Mutations in a minibinder designed against segregation and condensation protein B

The target was segregation and condensation protein B from Eubacteriales.

Target sequence: MEIKKLQGAIEAILFSSGDAVPLERIAEALELDRATAVRLMKSVMDSFNQSAKGIRIIQLENQYQMCSADEYGETVRRTLDLRRNAPLSQAAMEVLAVIAYQQPVTKAFVEQVRGVDSSGVISNLCEKGLVEERGRLDLPGRPLLYGTTPNFLRCMNLSSLNDLPPLPQSSPEDSEEEEDETAEKTL

Starting binder sequence: MLSREERKKEYIKELKKKYKKVKRVTKEKGKESLEAQKAIYSFRALVLEYNYLFGNDGNYLFF

Co-folded model of the target and the binder:
């Protein structure tokens, strides 16, 4: 099958979905193995995003979504009367940071790091679609595990959890000048 | 009231301060110390807050 026909099919799927589409669903629909589908999606994204003027295909871990280009977000929001993300509380941002950087984690781990009860904040983050349950530990009590969602990645303008900004280096000789620039670059 | 661009600049300024604090506290107390861990997660939280507020300007449309 020609690459242009495959690209057209992927564009139609993503346009029609409105939500992120798992790689596995795309691979099944196109009758491809996973490795081939990964290479295809990378090629299609690169080609589409290079030539697309107001629309992009983004990757959120193993899922793909069509959206407007970020640089036109103000114009799109103004035209469609859409709202920016509402501020989260400082407590919510702290819990989110613990989960994002240490996931999968239990509620107990989050509370240990923060030193305060965090159950209500975790529930609120789940309701907002930023955090989700990731199963349970095989320990007495079978505590829930939490992690971030594809929507977390989209809200953070990240393609993968590996793109989370790195921790500053603690050693002075390792990169003091580089770390100052890295903090600015990770924004 | 600050504009959106002015607010971004203020966040970047605060991020730089927290970054320097992380470096200082980590050097003085060790990365695993309570003080260093608090500074690290304060910095990480502000990084995520910046990205949450300014990193995605609503580029997702309902198709």
């Amino acid at each position: 099958m020609e690459i242009k026909k495959l690209q057209g099919a992927i564009e139609a799927i993503l346009f029609s979905s409105g939500d992120a589409v798992p790689l596995e669903r795309i691979a099944e629909a196109l009758e491809l193995d996973r490795a081939t589908a990964v290479r295809l999606m990378k090629s299609v994204m690169d080609s589409f995003n290079q030539s697309a003027k107001g629309i992009r295909i983004i990757q959120l871990e193993n899922q793909y979504q069509m959206c407007s280009a970020d640089e036109y977000g103000e114009t799109v929001r103004r035209t469609l009367d859409l709202r920016r993300n509402a501020p989260l509380s400082q407590a919510a941002m702290e819990v989110l940071a613990v989960i994002a950087y240490q996931q999968p984690v239990t509620k107990a781990f989050v509370e240990q790091v923060r030193g305060v009860d965090s159950s209500g904040v975790i529930s609120n983050l789940c309701e907002k679609g930023l955090v989700e349950e990731r199963g349970r530990l095989d320990l007495p009590g079978r505590p829930l595990l939490y992690g971030t969602t594809p929507n977390f990645l989209r809200c953070m303008n990240l393609s993968s959890l590996n793109d989370l900004p790195p921790l500053p280096q603690s050693s002075p000789e390792d990169s003091e000048e580089e770390e100052d620039e890295t903090a600015e670059k990770t924004l | 009231m600050l504009s959106r661009e002015e607010r971004k600049k203020e966040y970047i300024k605060e991020l730089k301060k927290k970054y320097k604090k992380v470096k200082r506290v980590t050097k003085e107390k060790g990365k695993e110390s309570l003080e260093a861990q608090k500074a690290i997660y304060s910095f990480r939280a502000l990084v995520l807050e910046y990205n949450y507020l300014f990193g995605n300007d609503g580029n997702y449309l309902f198709f």

All structures and effects described here were computed, and none was confirmed by experiment.

The first candidate, Ile40Trp, had a far lower predicted affinity than the starting design, which remained the current lead. Ile40, in the binder's second helix, had rested against target Leu167, whereas the mutant could not be placed reliably. The bulky indole may have been a poor fit beside that leucine.

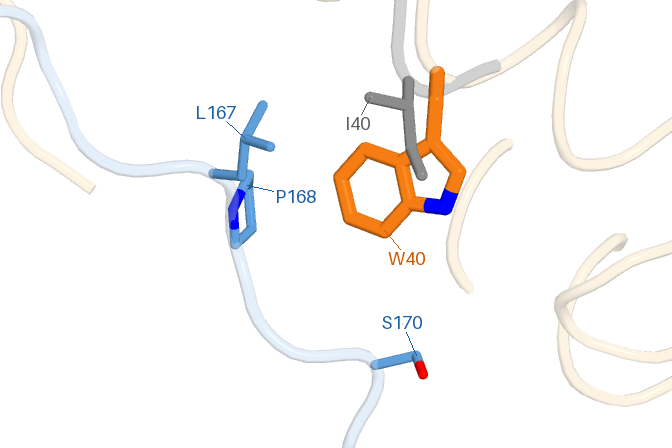
Ile40Trp near target Leu167, Pro168 and Ser170, with the old side chain gray, the new one orange and target residues blue. Here and below, any dashes link polar atoms that lie close in one sampled model; the discussion ignores those that don't recur across predictions.

Ala45Leu+Asp57Glu weakened the modelled interaction. Leu45, in the second helix, kept alanine's contacts with target Met93 and Glu94, while loop residue 57 lost a backbone hydrogen bond to target Asp70 and gained a salt bridge to target Arg84. Binder Tyr41 lost its hold on target Ala97, Gln102 and Val113, a plausible cost that could not be assigned to either mutation.

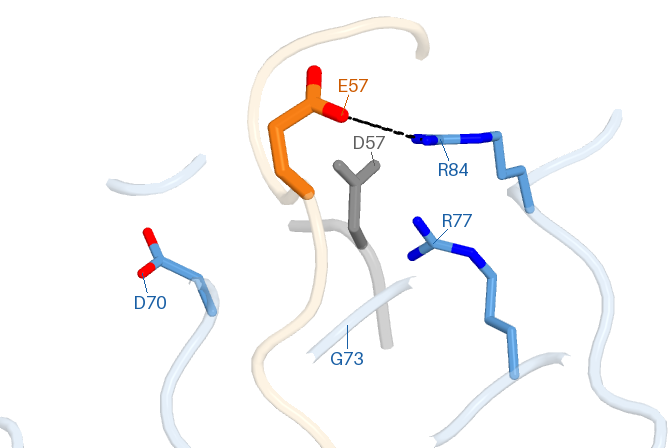
Asp57Glu with target Asp70, Arg77 and Arg84.

With Ile40Lys, predicted affinity decreased sharply. A charged side chain replaced the hydrophobic contact with target Leu167, and no dependable binding mode emerged. Together with the tryptophan result, this suggested a preference for isoleucine's compact, nonpolar shape.

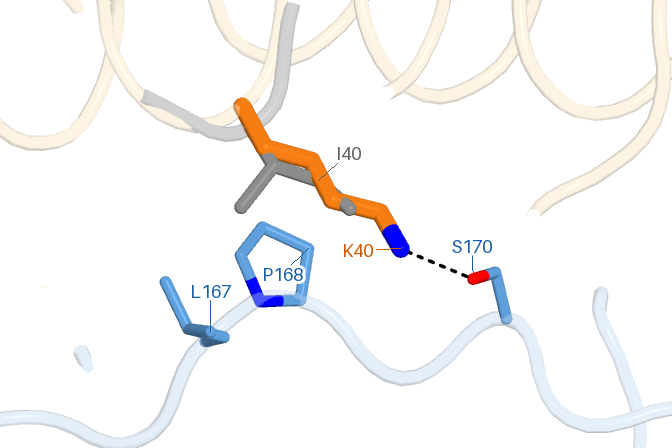
Ile40Lys beside target Leu167, Pro168 and Ser170.

Glu49Ile made the modelled interaction much weaker. Glu49, in the second helix, had lain against target Met93, but the mutant's position was uncertain. Glutamate can pack through its methylene groups while keeping its charge solvated, an arrangement that may have suited this site.

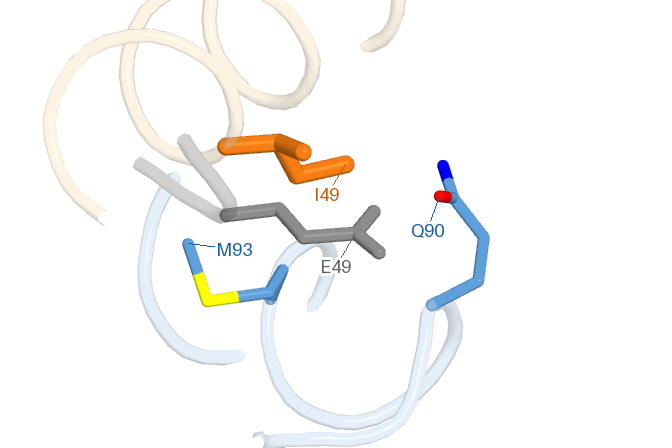
Glu49Ile with target Gln90 and Met93.

Asp57Gln left predicted affinity essentially unchanged and was not retained. The binder shifted, and this loop residue exchanged backbone hydrogen bonds to target Asp70 and Arg77 for glancing contact with target Arg154 and Asn157. Those bonds therefore appeared dispensable.

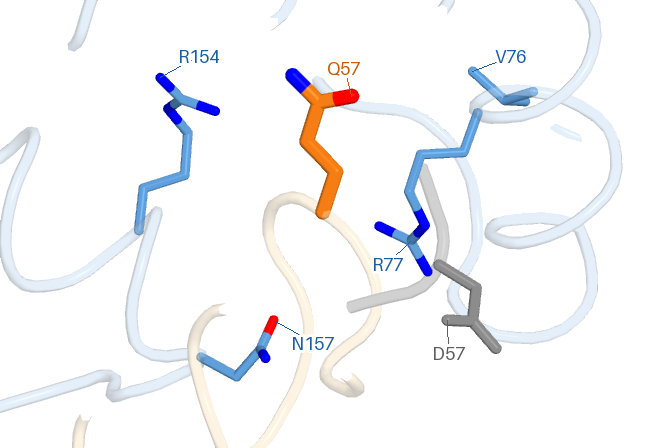
Asp57Gln near target Arg77, Arg154 and Asn157, with the old binder superimposed on the new pose.

Predicted affinity decreased with Lys16Tyr. The lysine, in the first helix, had only grazed target Glu184, yet the mutant had no well-defined placement. Losing a positive charge near the target's acidic tail may have mattered, although so marginal a contact explained little.

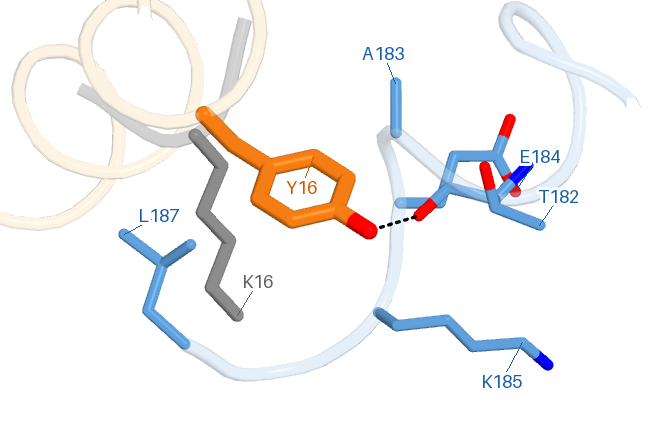
Lys16Tyr alongside target Glu184, Lys185 and Leu187.

Ala45Phe caused a large decrease in predicted affinity. The alanine methyl group had sat against target Met93 and Glu94, and with phenylalanine the complex could not be modelled with confidence. There was probably too little room for a ring against this target helix, consistent with the decrease in the earlier candidate containing Leu45.

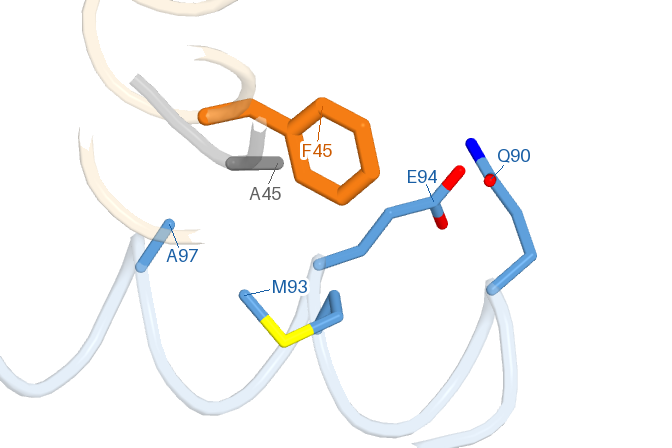
Ala45Phe with target Met93, Glu94 and Ala97.

The modelled interaction got weaker with Lys23Asn+Tyr41Ser. Lys23, in the first helix, had merely brushed the target's tail, whereas Tyr41, in the second, had covered target Ala97, Val98 and Val113 and hydrogen-bonded to Gln102. The mutant lacked a reliable orientation. Removing the aromatic ring seemed the likelier cause, but neither mutation was tested alone.

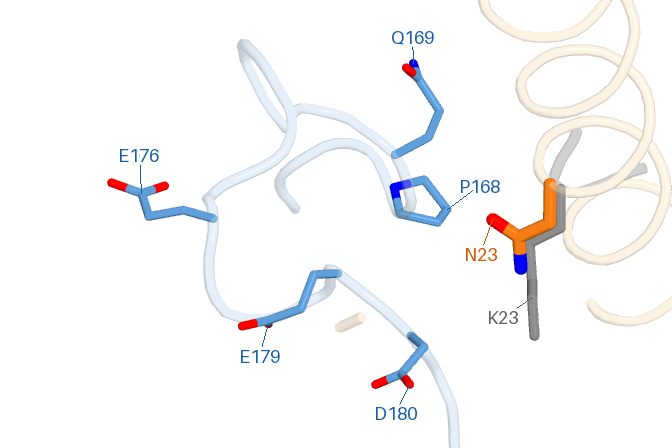
Lys23Asn near target Gln169, Glu176 and Glu179.

Ile40Leu+Leu48Ile lowered predicted affinity. Binder residue 40 lost its contact with target Leu167. Residue 48, also in the second helix, still met target Leu96, Ala97, Tyr101 and Phe152 but no longer reached Met156. Since both mutations preserved size and hydrophobicity, side-chain branching probably mattered at one or both positions.

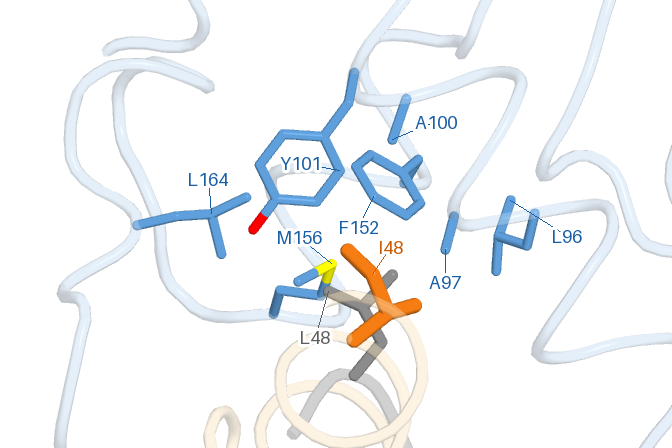
Leu48Ile among target Leu96, Ala97, Tyr101, Phe152 and Met156.

Phe63Ile made no appreciable difference to predicted affinity, and the current lead stood. The binder's terminal phenylalanine had only skimmed target Phe15, Ser17 and Gly18, and isoleucine found no consistent partner, so there was apparently little to lose.

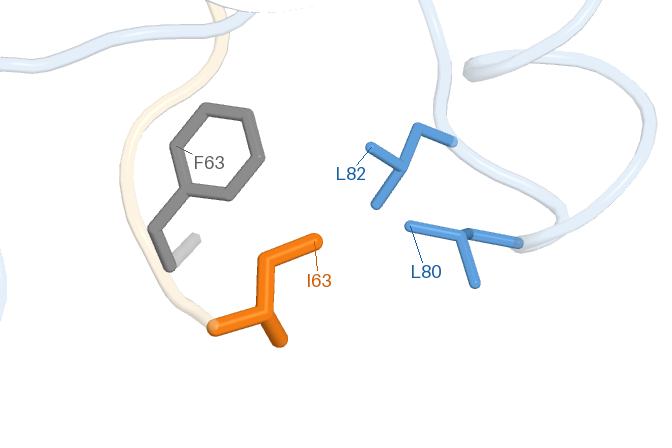
Phe63Ile with target Leu80 and Leu82, the old binder overlaid on the new pose.

For Phe43Ala+Arg44Lys, the modelled interaction was about as strong as before, and the pair was not kept. The binder moved, and truncating its residue 43 removed packing against target Pro168. Lys44 preserved arginine's contacts with target Tyr101 and Leu167, presumably because both side chains offer a long aliphatic stem.

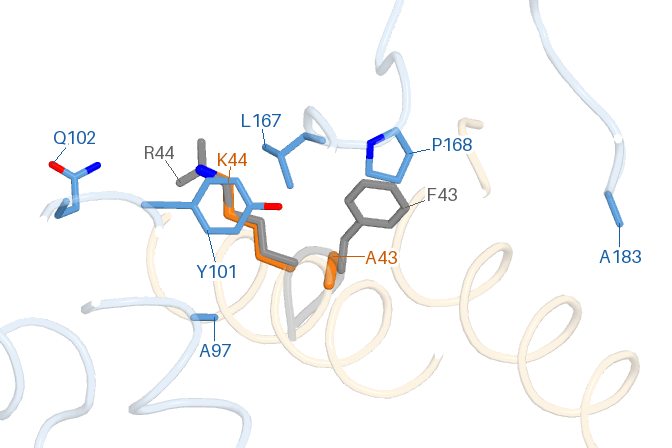
Phe43Ala+Arg44Lys beside target Tyr101, Leu167 and Pro168.

Lys16Gly decreased predicted affinity. The faint contact with target Glu184 disappeared and nothing replaced it. Both mutations at this binder position removed a positive charge, a possible common cause, and glycine may also have destabilized the first helix.

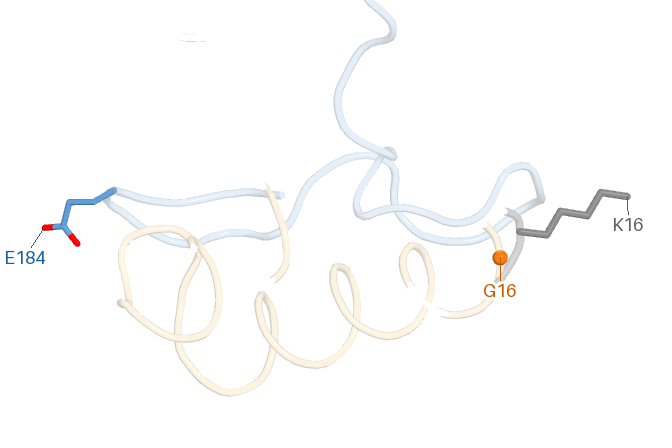
Lys16Gly with target Glu184.

Tyr19Phe+Arg44Phe greatly weakened the modelled interaction. Tyr19, in the first helix, had contacted target Pro168 and Glu179, and binder Arg44 had lain along target Tyr101 and Leu167. No trustworthy arrangement was found for the mutant. The missing hydroxyl at position 19, a rigid ring at position 44, or both could have been responsible.

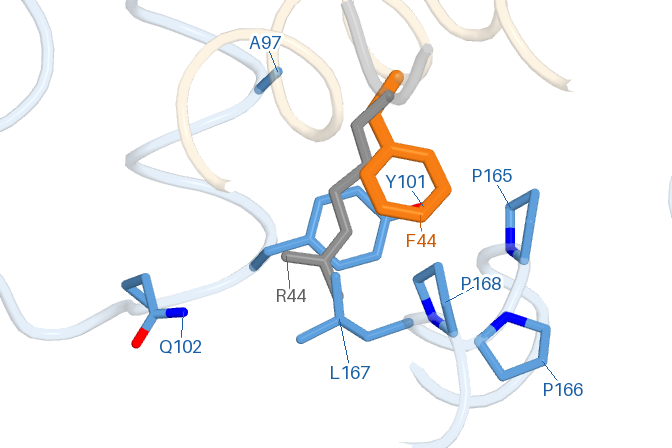
Arg44Phe near target Tyr101, Leu167 and Pro168.

Thr26Met increased predicted affinity, and this candidate became the current lead. Threonine, in the first helix, had made no lasting contact, whereas the longer methionine just reached target Pro168. Binder Phe62 gained packing against target Cys67, while binder Phe43 and Tyr52 lost it against target Pro168 and Cys155, respectively. These exchanges did not clearly explain the gain; methionine's greater helix propensity may have contributed.

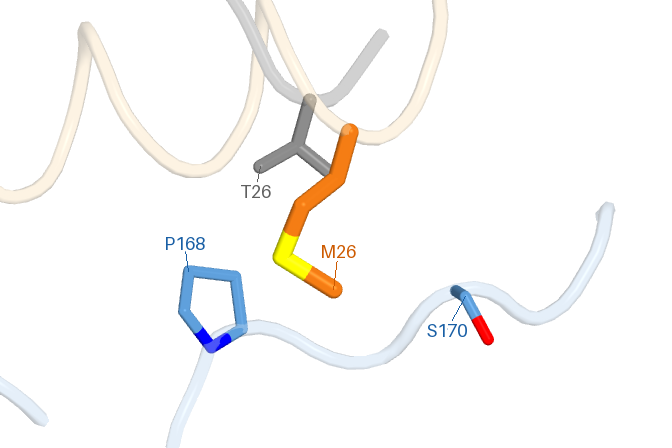
Thr26Met with target Pro168 and Ser170.

Added to the Met26 design, Gly55Asn left predicted affinity about level and was not carried forward. A backbone hydrogen bond from this loop position to target Asn157 gave way to light contact with target Met156 and Asn157. New packing between the binder's first helix and the target's tail may have compensated.

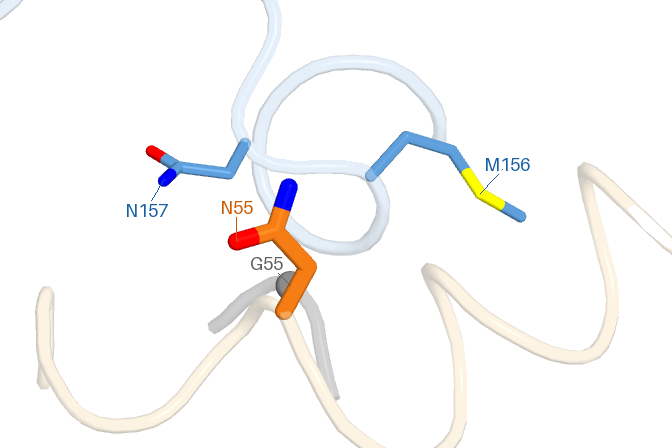
Gly55Asn beside target Met156 and Asn157.

With Glu49Tyr, the modelled interaction became far weaker. Tyrosine still lay against target Met93, but the binder shifted, separating its Arg4 from target Arg84 and its Leu15 from target Leu187. As with isoleucine, a more hydrophobic side chain seemed a poor substitute for the flexible, charged glutamate.

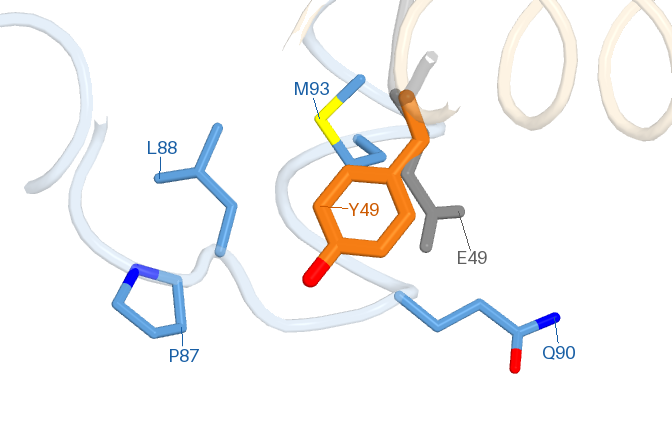
Glu49Tyr near target Pro87, Gln90 and Met93.

Tyr52Met strengthened the modelled interaction and joined Thr26Met in the current lead. Tyrosine, late in the second helix, had contacted target Asn85, Leu88 and Met156, with backbone-mediated hydrogen bonds to Asn85 and Ala86. Methionine kept only the Met156 contact as the binder repositioned, and binder Asn51 gained a backbone hydrogen bond to target Asn157. A flexible, nonpolar side chain may have let the helix settle more favorably despite the lost contacts.

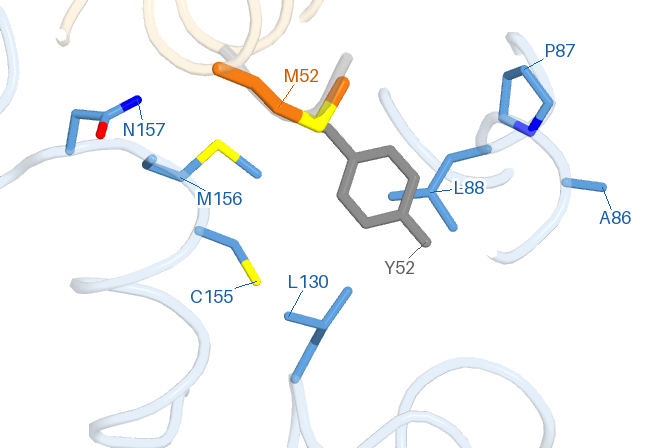
Tyr52Met with target Ala86, Leu88, Met156 and Asn157.

Predicted affinity increased with Arg4Tyr+Arg44Leu, and both mutations were kept. Arg4, in the first helix, had no stable partner in the current lead, whereas Tyr4 packed against target Glu74 and Arg78 and hydrogen-bonded to Arg77. Leu44 kept the contact with target Tyr101, a suitable partner for a nonpolar side chain, but lost target Leu167. In the shifted complex, binder Met26 rested on target Pro168, and binder Glu5 formed a salt bridge with target Arg78 while approaching the like-charged Glu74. The contributions of the two mutations were not separated.

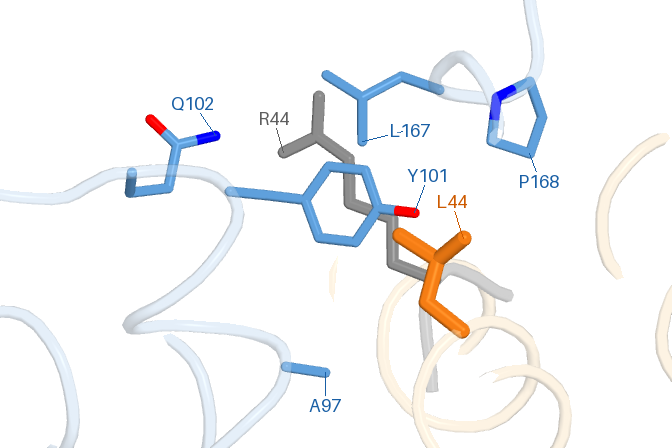
Arg44Leu beside target Tyr101, Gln102 and Leu167.

The best design overall carried Arg4Tyr+Thr26Met+Arg44Leu+Tyr52Met. Its predicted affinity was far higher than that of the starting design, and its interface was modelled with confidence.

Final binder sequence: MLSYEERKKEYIKELKKKYKKVKRVMKEKGKESLEAQKAIYSFLALVLEYNMLFGNDGNYLFF

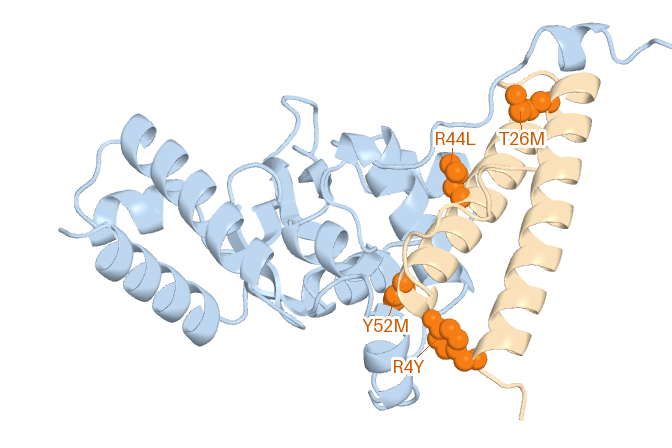
The final complex, with the target pale blue, the binder pale orange and side chains that differ from the start as orange spheres.

Overall, the predictions favored a binder whose second helix presented closely fitting, mostly nonpolar side chains to the target surface around Met93, Ala97, Tyr101 and Met156. On the binder, this meant an aromatic hydrogen-bonding residue at 41, a small alanine at 45, leucine at 48, glutamate at 49 and a flexible methionine at 52, with isoleucine retained at 40 and an aliphatic segment at 44. In the first helix, Met26 reached target Pro168 and Tyr4 engaged the target helix bearing Arg77. The preferences at binder positions 4, 41, 44 and 48 rested on paired mutations and were less certain.

The predictions disfavored tryptophan or lysine at binder position 40, a bulky ring at 45, hydrophobic replacements for Glu49, and tyrosine or glycine in place of Lys16. The single mutations at loop positions 55, 57 and 63 made little difference.